A helical minibinder against an RWD domain-containing protein

A site that mixes charged strands with exposed loops asks a binder to solve two problems at once: it must sit against neighbouring acids and bases while fitting around nonpolar side chains and open backbone. Here that site belongs to an RWD domain-containing protein from Treponema parvum, and the binder is a 94-residue minibinder.

The target sequence, possibly one domain of the protein: MEILELRQIKRTQEELYYRRKFSAEAAVSVPNSTLELPILFTIETGPLGNKEVEITFLKAPDYPLIPIKNALSQMILTMDSEGKLP

The starting binder: GEEEEKKEMEKLLKELLRFGQGQVAGWFAKVFEELQYEKREKLMDKEEKKELLSFLRRQEKELIKYARENGYEEEVIELFKKNFSILEEVVENG

A model of the two together, with the target as the first chain:
Amino acid sequence: MEILELRQIKRTQEELYYRRKFSAEAAVSVPNSTLELPILFTIETGPLGNKEVEITFLKAPDYPLIPIKNALSQMILTMDSEGKLP
Amino acid sequence: GEEEEKKEMEKLLKELLRFGQGQVAGWFAKVFEELQYEKREKLMDKEEKKELLSFLRRQEKELIKYARENGYEEEVIELFKKNFSILEEVVENG
């Protein structure tokens, strides 16, 4: 299983520092298929500068959720650190 | 009201700075400002309030755990708790 990309990333709420909310479509490669997953995600920033991502799947994936959530969270945080999120 | 919350927050932030907690104090100050903005603009419906309270309670739990594991003085931990209490009050009253 591999996250291919996040597409159509949009802010769904105004610029709050501590909770930034987005919508996106995740392209996920699984054995013999590619999943197109509409998601909502929130990046939370804590008082020690720690960031955490919460992900909601708008459509249930036909694949175990935990591996997908972990891989998406890593990609999202990397994109955020590189300034690639809107 | 908002002015009383602001005065209390400013007092607590000064105490945090006295203990060398500038990074944490900055976070409290920014969150406080943003919550007051949302309150004034009436951007907090019932569901948003629940999400914000859940967020604040998670962040408090994690910060206190970190502080205890790293030997922070109880006076500092109490300042953290007091700052979170003010933020929760802003949400509950929004």
């Amino acid at each position: 299983m591999e996250i291919l990309e996040l597409r159509q990333i949009k802010r769904t709420q105004e610029e709050l520092y501590y909770r930034r909310k987005f919508s996106a479509e995740a392209a996920v490669s699984v054995p013999n298929s590619t999943l197109e997953l509409p998601i909502l995600f929130t990046i939370e920033t804590g008082p020690l500068g720690n960031k955490e991502v919460e992900i909601t799947f708008l459509k249930a994936p036909d694949y175990p959720l935990i591996p997908i959530k972990n891989a998406l969270s890593q990609m999202i945080l990397t994109m955020d650190s590189e300034g690639k999120l809107p | 009201g908002e002015e009383e919350e602001k005065k209390e927050m400013e007092k607590l932030l000064k105490e945090l700075l006295r203990f060398g907690q500038g990074q944490v104090a900055g976070w409290f100050a920014k969150v406080f400002e943003e919550l007051q903005y949302e309150k004034r603009e009436k951007l907090m419906d019932k569901e948003e309030k629940k999400e914000l309270l859940s967020f604040l309670r998670r962040q408090e739990k994690e910060l206190i755990k970190y502080a205890r594991e790293n030997g922070y003085e109880e006076e500092v931990i109490e300042l953290f708790k007091k700052n979170f209490s003010i933020l929760e009050e802003v949400v509950e009253n929004g």

All structures here are modelled, and every verdict on binding is a prediction drawn from them, not a measurement.

The target offers one loop running from Glu15 to Tyr18 and another carrying Pro47 and Leu48. Its strands supply the bases Arg19 and Lys21 and the acids Glu44, Glu52 and Glu54. The binder's second helix mainly meets the loops, while its third also crosses the charged strands. Each step is made on the working design, the best so far, and compared with it.

1. With L35V, E48Q and F55I, computed binding goes down sharply. In the starting binder, Leu35 of the second helix only grazes target Tyr18. On the third helix, Glu48 forms a salt bridge with target Lys21, and Phe55 lies against target Tyr18, Arg19 and Glu44. The variant cannot be placed reliably on the target. Losing a charge pair or a broad aromatic face could each be costly, but this step cannot separate them.

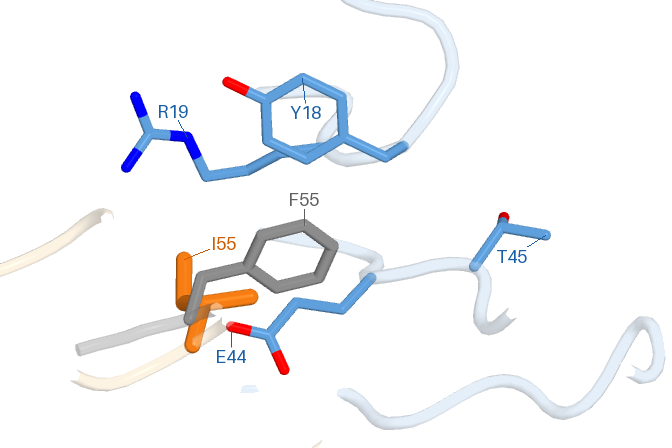
F55I beside target Tyr18, Arg19 and Glu44, with the old side chain in gray, the new one in orange and target residues in blue. These views use one predicted model apiece and draw its polar contacts as dashes; some don't hold up in repeat predictions, and the text doesn't count them.

2. Q23M leaves computed binding about where it was. Gln23, on the binder's second helix, rests against target Leu48 and hydrogen bonds to its backbone. Methionine keeps the packing and gives up the hydrogen bond, so either that bond is worth little or the greasier side chain compensates. The working design keeps glutamine.

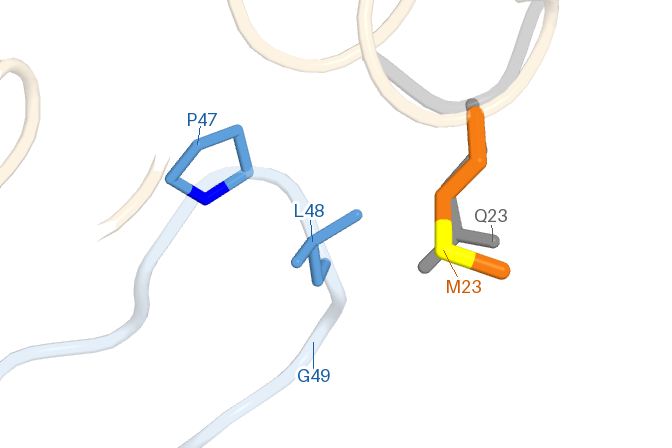
Q23M next to target Pro47, Leu48 and Gly49.

3. E38N and F55I together send computed binding far down. Binder Glu38, on the second helix, had leaned on target Leu16, but there is no trustworthy model of the new contacts. F55I recurs from step 1, which suggests that a branched isoleucine cannot cover the surface that the flat ring does. It has company both times, so this remains a suspicion.

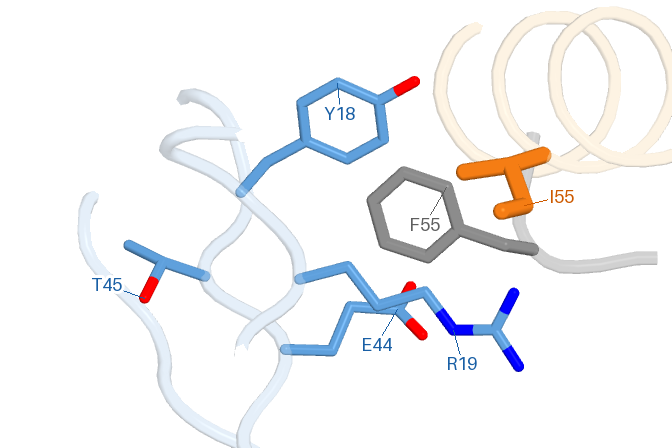
F55I among target Tyr18, Arg19, Glu44 and Thr45.

4. After R58L and Y66V, both on the third helix, computed binding drops steeply. Binder Arg58 had formed salt bridges with target Glu44 and Glu54, despite lying near target Arg19, and binder Tyr66 had covered target Leu48. Leucine cannot pair with acids and valine has little reach. Either might explain the loss, but the variant has no dependable placement to inspect.

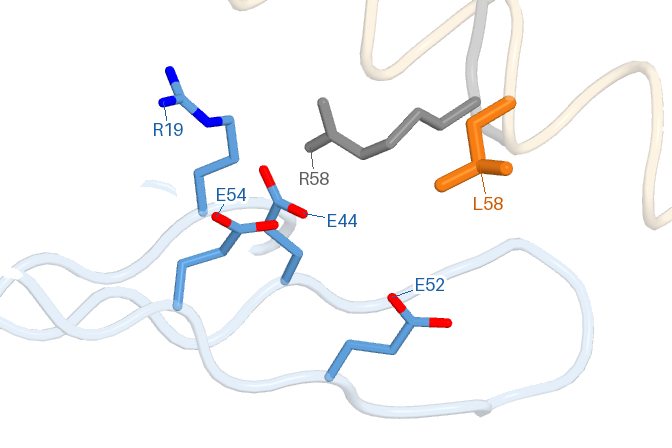
R58L with target Arg19, Glu44, Glu52 and Glu54.

5. L63A with Y66M brings computed binding down. On the third helix, Leu63 had touched target Pro47 and Leu48, whereas alanine reaches only Pro47. Met66 retains target Leu48 and adds Asn50. Elsewhere, binder Gln23 lets go of Leu48, a hydrogen bond to the target's Gly46 backbone passes from binder Trp27 to Gln59, and binder Phe84 meets Pro47. The loop seems to settle less favorably against the smaller side chains.

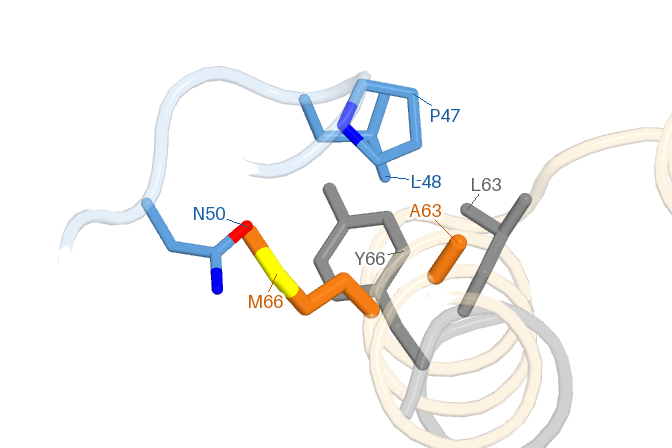
L63A and Y66M around target Pro47, Leu48 and Asn50.

6. The changes are V31I and R58Q, and computed binding goes down. Val31 of the binder's second helix had sat against target Tyr18. Isoleucine adds bulk there, while glutamine removes the charge that Arg58 offered to target Glu44 and Glu54. The modelled arrangement is too uncertain to show which matters. The starting sequence is still the working design.

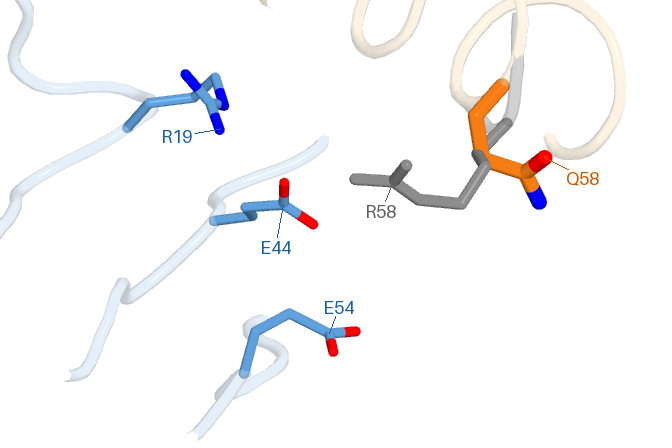
R58Q near target Arg19, Glu44 and Glu54.

7. With E38S, E51D and Q59K, computed binding goes up. Binder Gln59, on the third helix, had simply rested on target Pro47. Lysine keeps that contact, lies along target Glu44 and Gly46, and forms salt bridges with Glu44 and Glu52. Binder Asp51 preserves the pairing with target Arg19 and Lys21, while Ser38 makes no lasting contact. A new base among the target's acids is the likeliest benefit, though it is not isolated. All three changes are carried forward.

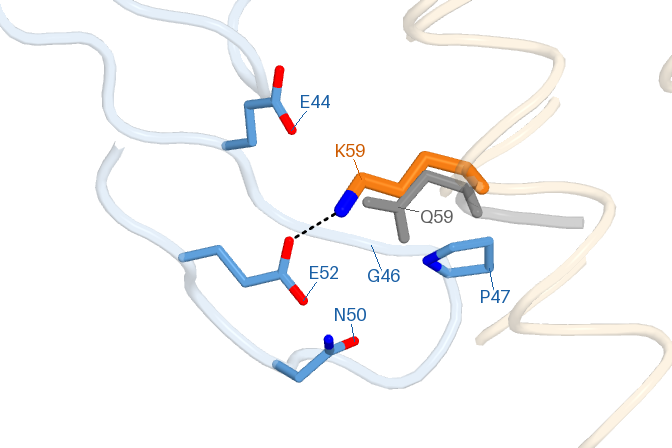
Q59K with target Glu44, Gly46, Pro47 and Glu52.

8. D51H and E62D take computed binding down a long way. On the third helix, Asp51 had paired with target Arg19 and Lys21, and Glu62 had sat near the like charge of target Glu52. No reliable complex emerges. Since histidine is mostly neutral and aspartate conserves the charge at 62, the missing acid at 51 is the more plausible cause.

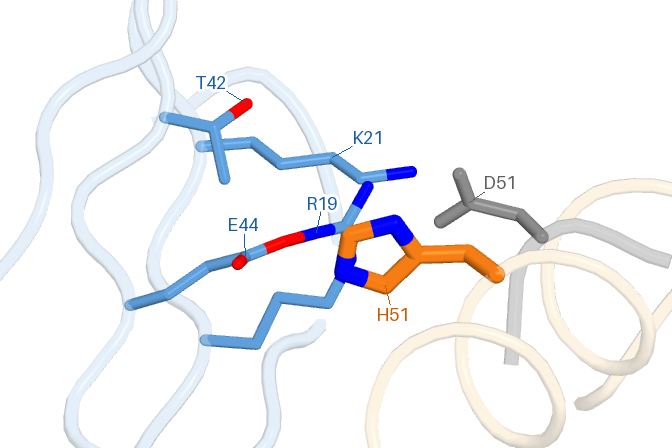
D51H, laid onto the earlier design's pose, near target Arg19, Lys21, Thr42 and Glu44.

9. S38M alone raises computed binding. Where serine had no steady partner, binder Met38 reaches from the second helix to target Glu15 and Leu16. A long, flexible, nonpolar side chain suits both leucine and the carbon stem of glutamate. That apparently outweighs the packing lost between binder Glu34 and target Tyr17, and between binder Leu52 and target Leu16. Met38 joins the working design.

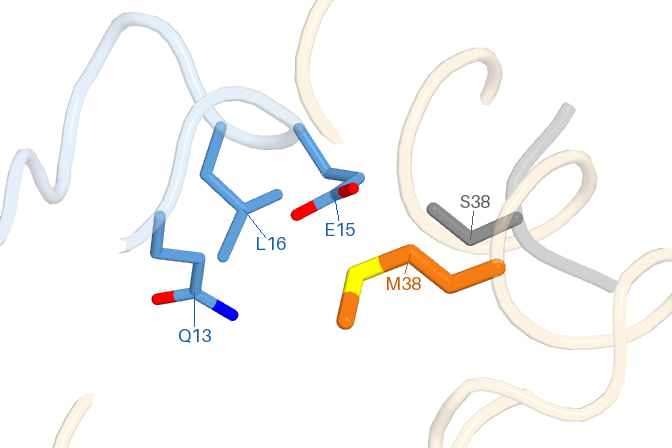
S38M beside target Gln13, Glu15 and Leu16.

10. Under Y37W, D51R and K59Q, computed binding falls heavily. Trp37, on the binder's second helix, only brushes target Glu15, as tyrosine did. The charges look more important: binder Arg51 replaces the salt bridges to target Arg19 and Lys21 with a positive charge near Lys21, and Gln59 gives up target Glu44 and Glu52 to rest on Pro47. Both the basic and the acidic patch thus lose a partner.

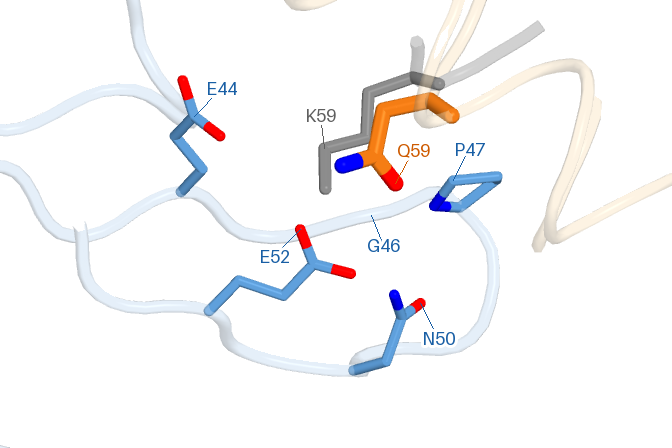
K59Q with target Glu44, Gly46, Pro47 and Glu52.

11. E48V, D51H and E62F push computed binding far down. Binder Val48 loses the hydrogen bond to target Gln13 and the salt bridge to Lys21, and His51 scarcely reaches target Arg19 and Lys21. Binder Met38 also comes away from target Glu15 and Leu16. Phe62 removes a like charge near target Glu52 and touches Asn50, but any benefit is probably swamped by stripping the acids from opposite the basic patch.

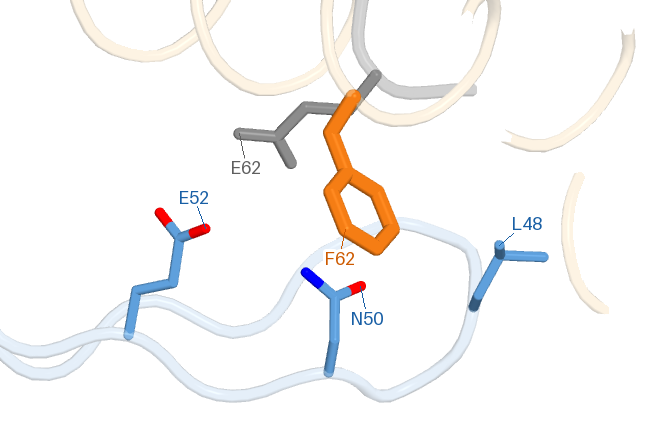
E62F near target Leu48, Asn50 and Glu52.

12. D51R by itself lowers computed binding. The salt bridges to target Arg19 and Lys21 disappear, and the binder's arginine sits near Lys21, where repulsion is expected. Binder Glu48 also loses its hydrogen bond to target Gln13, and Leu43, in a binder loop, leaves target Glu15. This isolates position 51, and the milder loss than in step 10 suggests that the other changes there added to the cost.

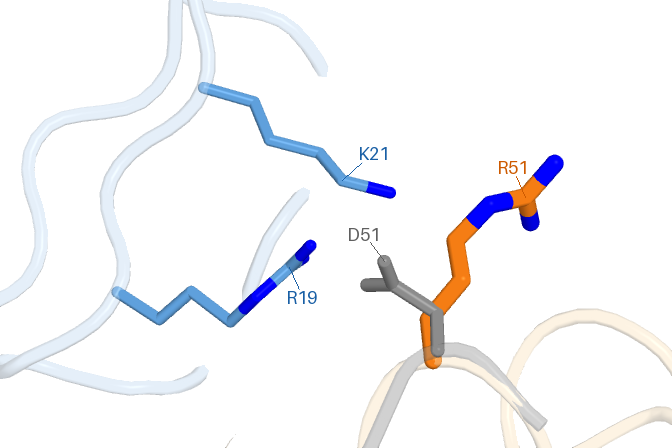
D51R facing target Arg19 and Lys21.

13. With E34Q, D51E and R58Y, computed binding holds roughly level. On the second helix, Gln34 keeps glutamate's hydrogen bond to the target's Tyr17 backbone and adds another to that of Glu15. Binder Glu51 still pairs with target Arg19 and Lys21. Tyr58 trades arginine's salt bridges for packing and hydrogen bonding with target Glu52, and binder Lys30 leaves Tyr17. Gains and losses may cancel, and none of these changes is kept.

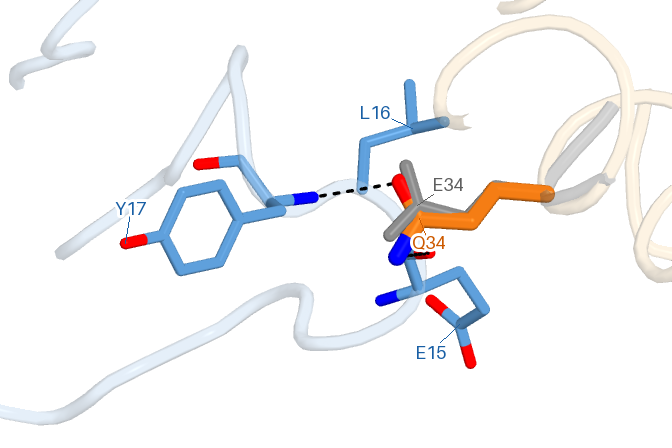
E34Q alongside target Glu15, Leu16 and Tyr17.

14. Q23M, now on the current working design, again makes no real difference to computed binding. As in step 2, the binder's methionine stays against target Leu48 without the backbone hydrogen bond. The same result in two backgrounds suggests that this bond is dispensable when the packing is preserved. Gln23 stays.

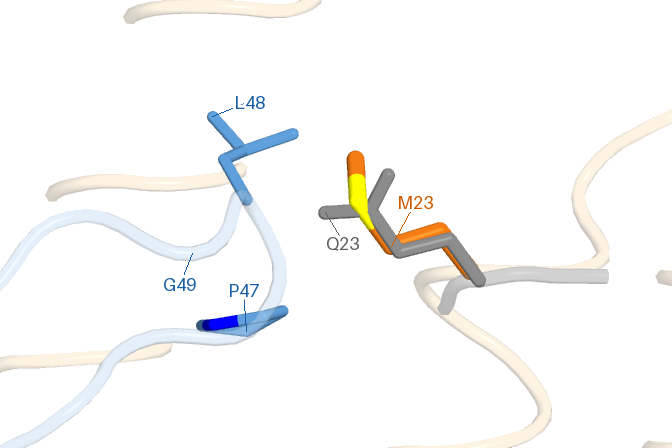
Q23M beside target Pro47, Leu48 and Gly49.

15. E34N and D51E move computed binding up. Binder Glu34 had touched target Leu16 and bonded to the Tyr17 backbone. Asn34 does both, and also packs against target Glu15 and bonds to its backbone. An amide can donate as well as accept hydrogen bonds, and brings no negative charge toward Glu15. Binder Glu51 keeps the same partners as aspartate. Gln34 made similar bonds in step 13 without a net gain, so either the shorter amide fits better or R58Y masked a benefit there. Both changes are carried forward, with the credit undivided.

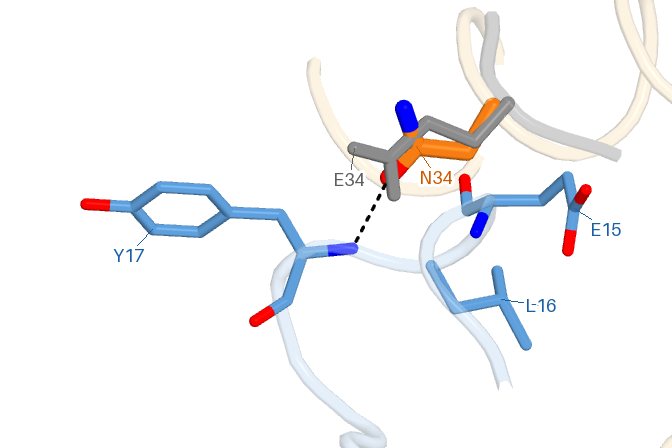
E34N against target Glu15, Leu16 and Tyr17.

16. K30I, N34D and E51R drive computed binding down sharply. On the second helix, Ile30 lies against target Tyr17 and Tyr18, as lysine did. Binder Asp34 bonds to the backbone of those tyrosines but loses target Glu15, as do binder Met38 and Leu43. Arg51 finds no stable partner, although binder Glu48 picks up target Arg19. Given step 12, the charge reversal probably contributes, perhaps compounded by the rearranged loop contacts.

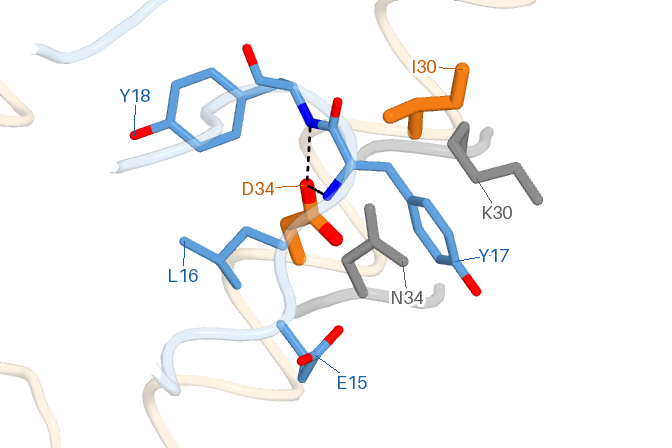
N34D and K30I with target Glu15, Leu16, Tyr17 and Tyr18.

17. With V24I, K30R and E51K, computed binding goes down by a wide margin. On the second helix, Ile24 adds target Leu48 to valine's contact with Pro47, while Arg30 keeps target Tyr17 but loses Tyr18. Binder Lys51 puts a positive charge beside target Lys21 in place of the salt bridges. That is the likeliest problem, though the other changes are not tested alone.

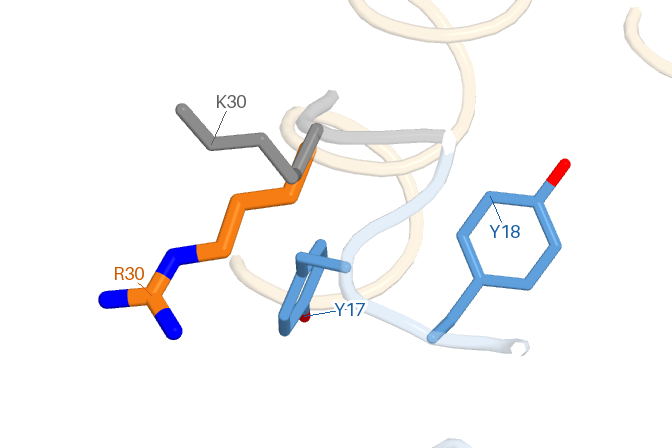
K30R next to target Tyr17 and Tyr18.

The best design overall comes from step 15, and its computed binding is far above that of the start. Its net changes are E34N, E38M and Q59K, position 51 having returned to glutamate, and its interface is predicted with confidence.

The final sequence: GEEEEKKEMEKLLKELLRFGQGQVAGWFAKVFENLQYMKREKLMDKEEKKELLSFLRRKEKELIKYARENGYEEEVIELFKKNFSILEEVVENG

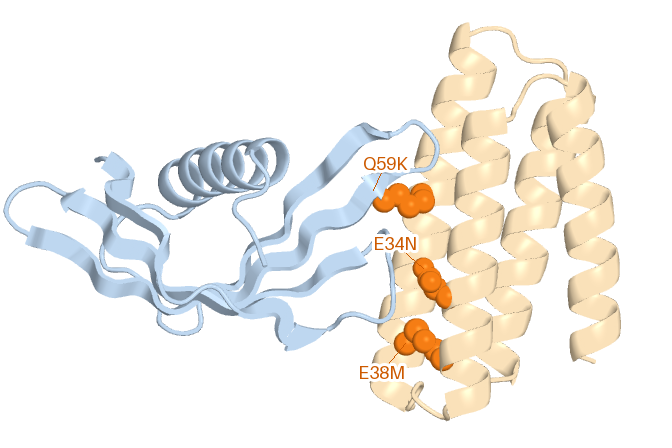
The whole final complex, with the target in pale blue, the binder in pale orange and the side chains that differ from the start as orange spheres.

Across the target's strands, the predictions favor matched charges. Binder position 51 wants an acid, glutamate or aspartate, facing target Arg19 and Lys21, with binder Glu48 in support. A lysine at 59 appears to suit target Glu44 and Glu52. Binder Arg58 serves the same acidic patch, although tyrosine is tolerated there in one combination.

Along the loops, the predictions favor close packing and backbone hydrogen bonds: methionine at binder position 38 and probably a short neutral amide at 34, both against target Glu15 and Leu16. Binder Val24, Trp27, Leu63 and Tyr66 surround target Pro47 and Leu48, though Trp27 is never varied, and position 23 accepts glutamine or methionine.

The clearest thing to avoid is a positive charge at binder position 51. Histidine there, removing the acid at 48, replacing the ring of Phe55 and shrinking Leu63 or Tyr66 also accompany lower computed binding, though always alongside other changes.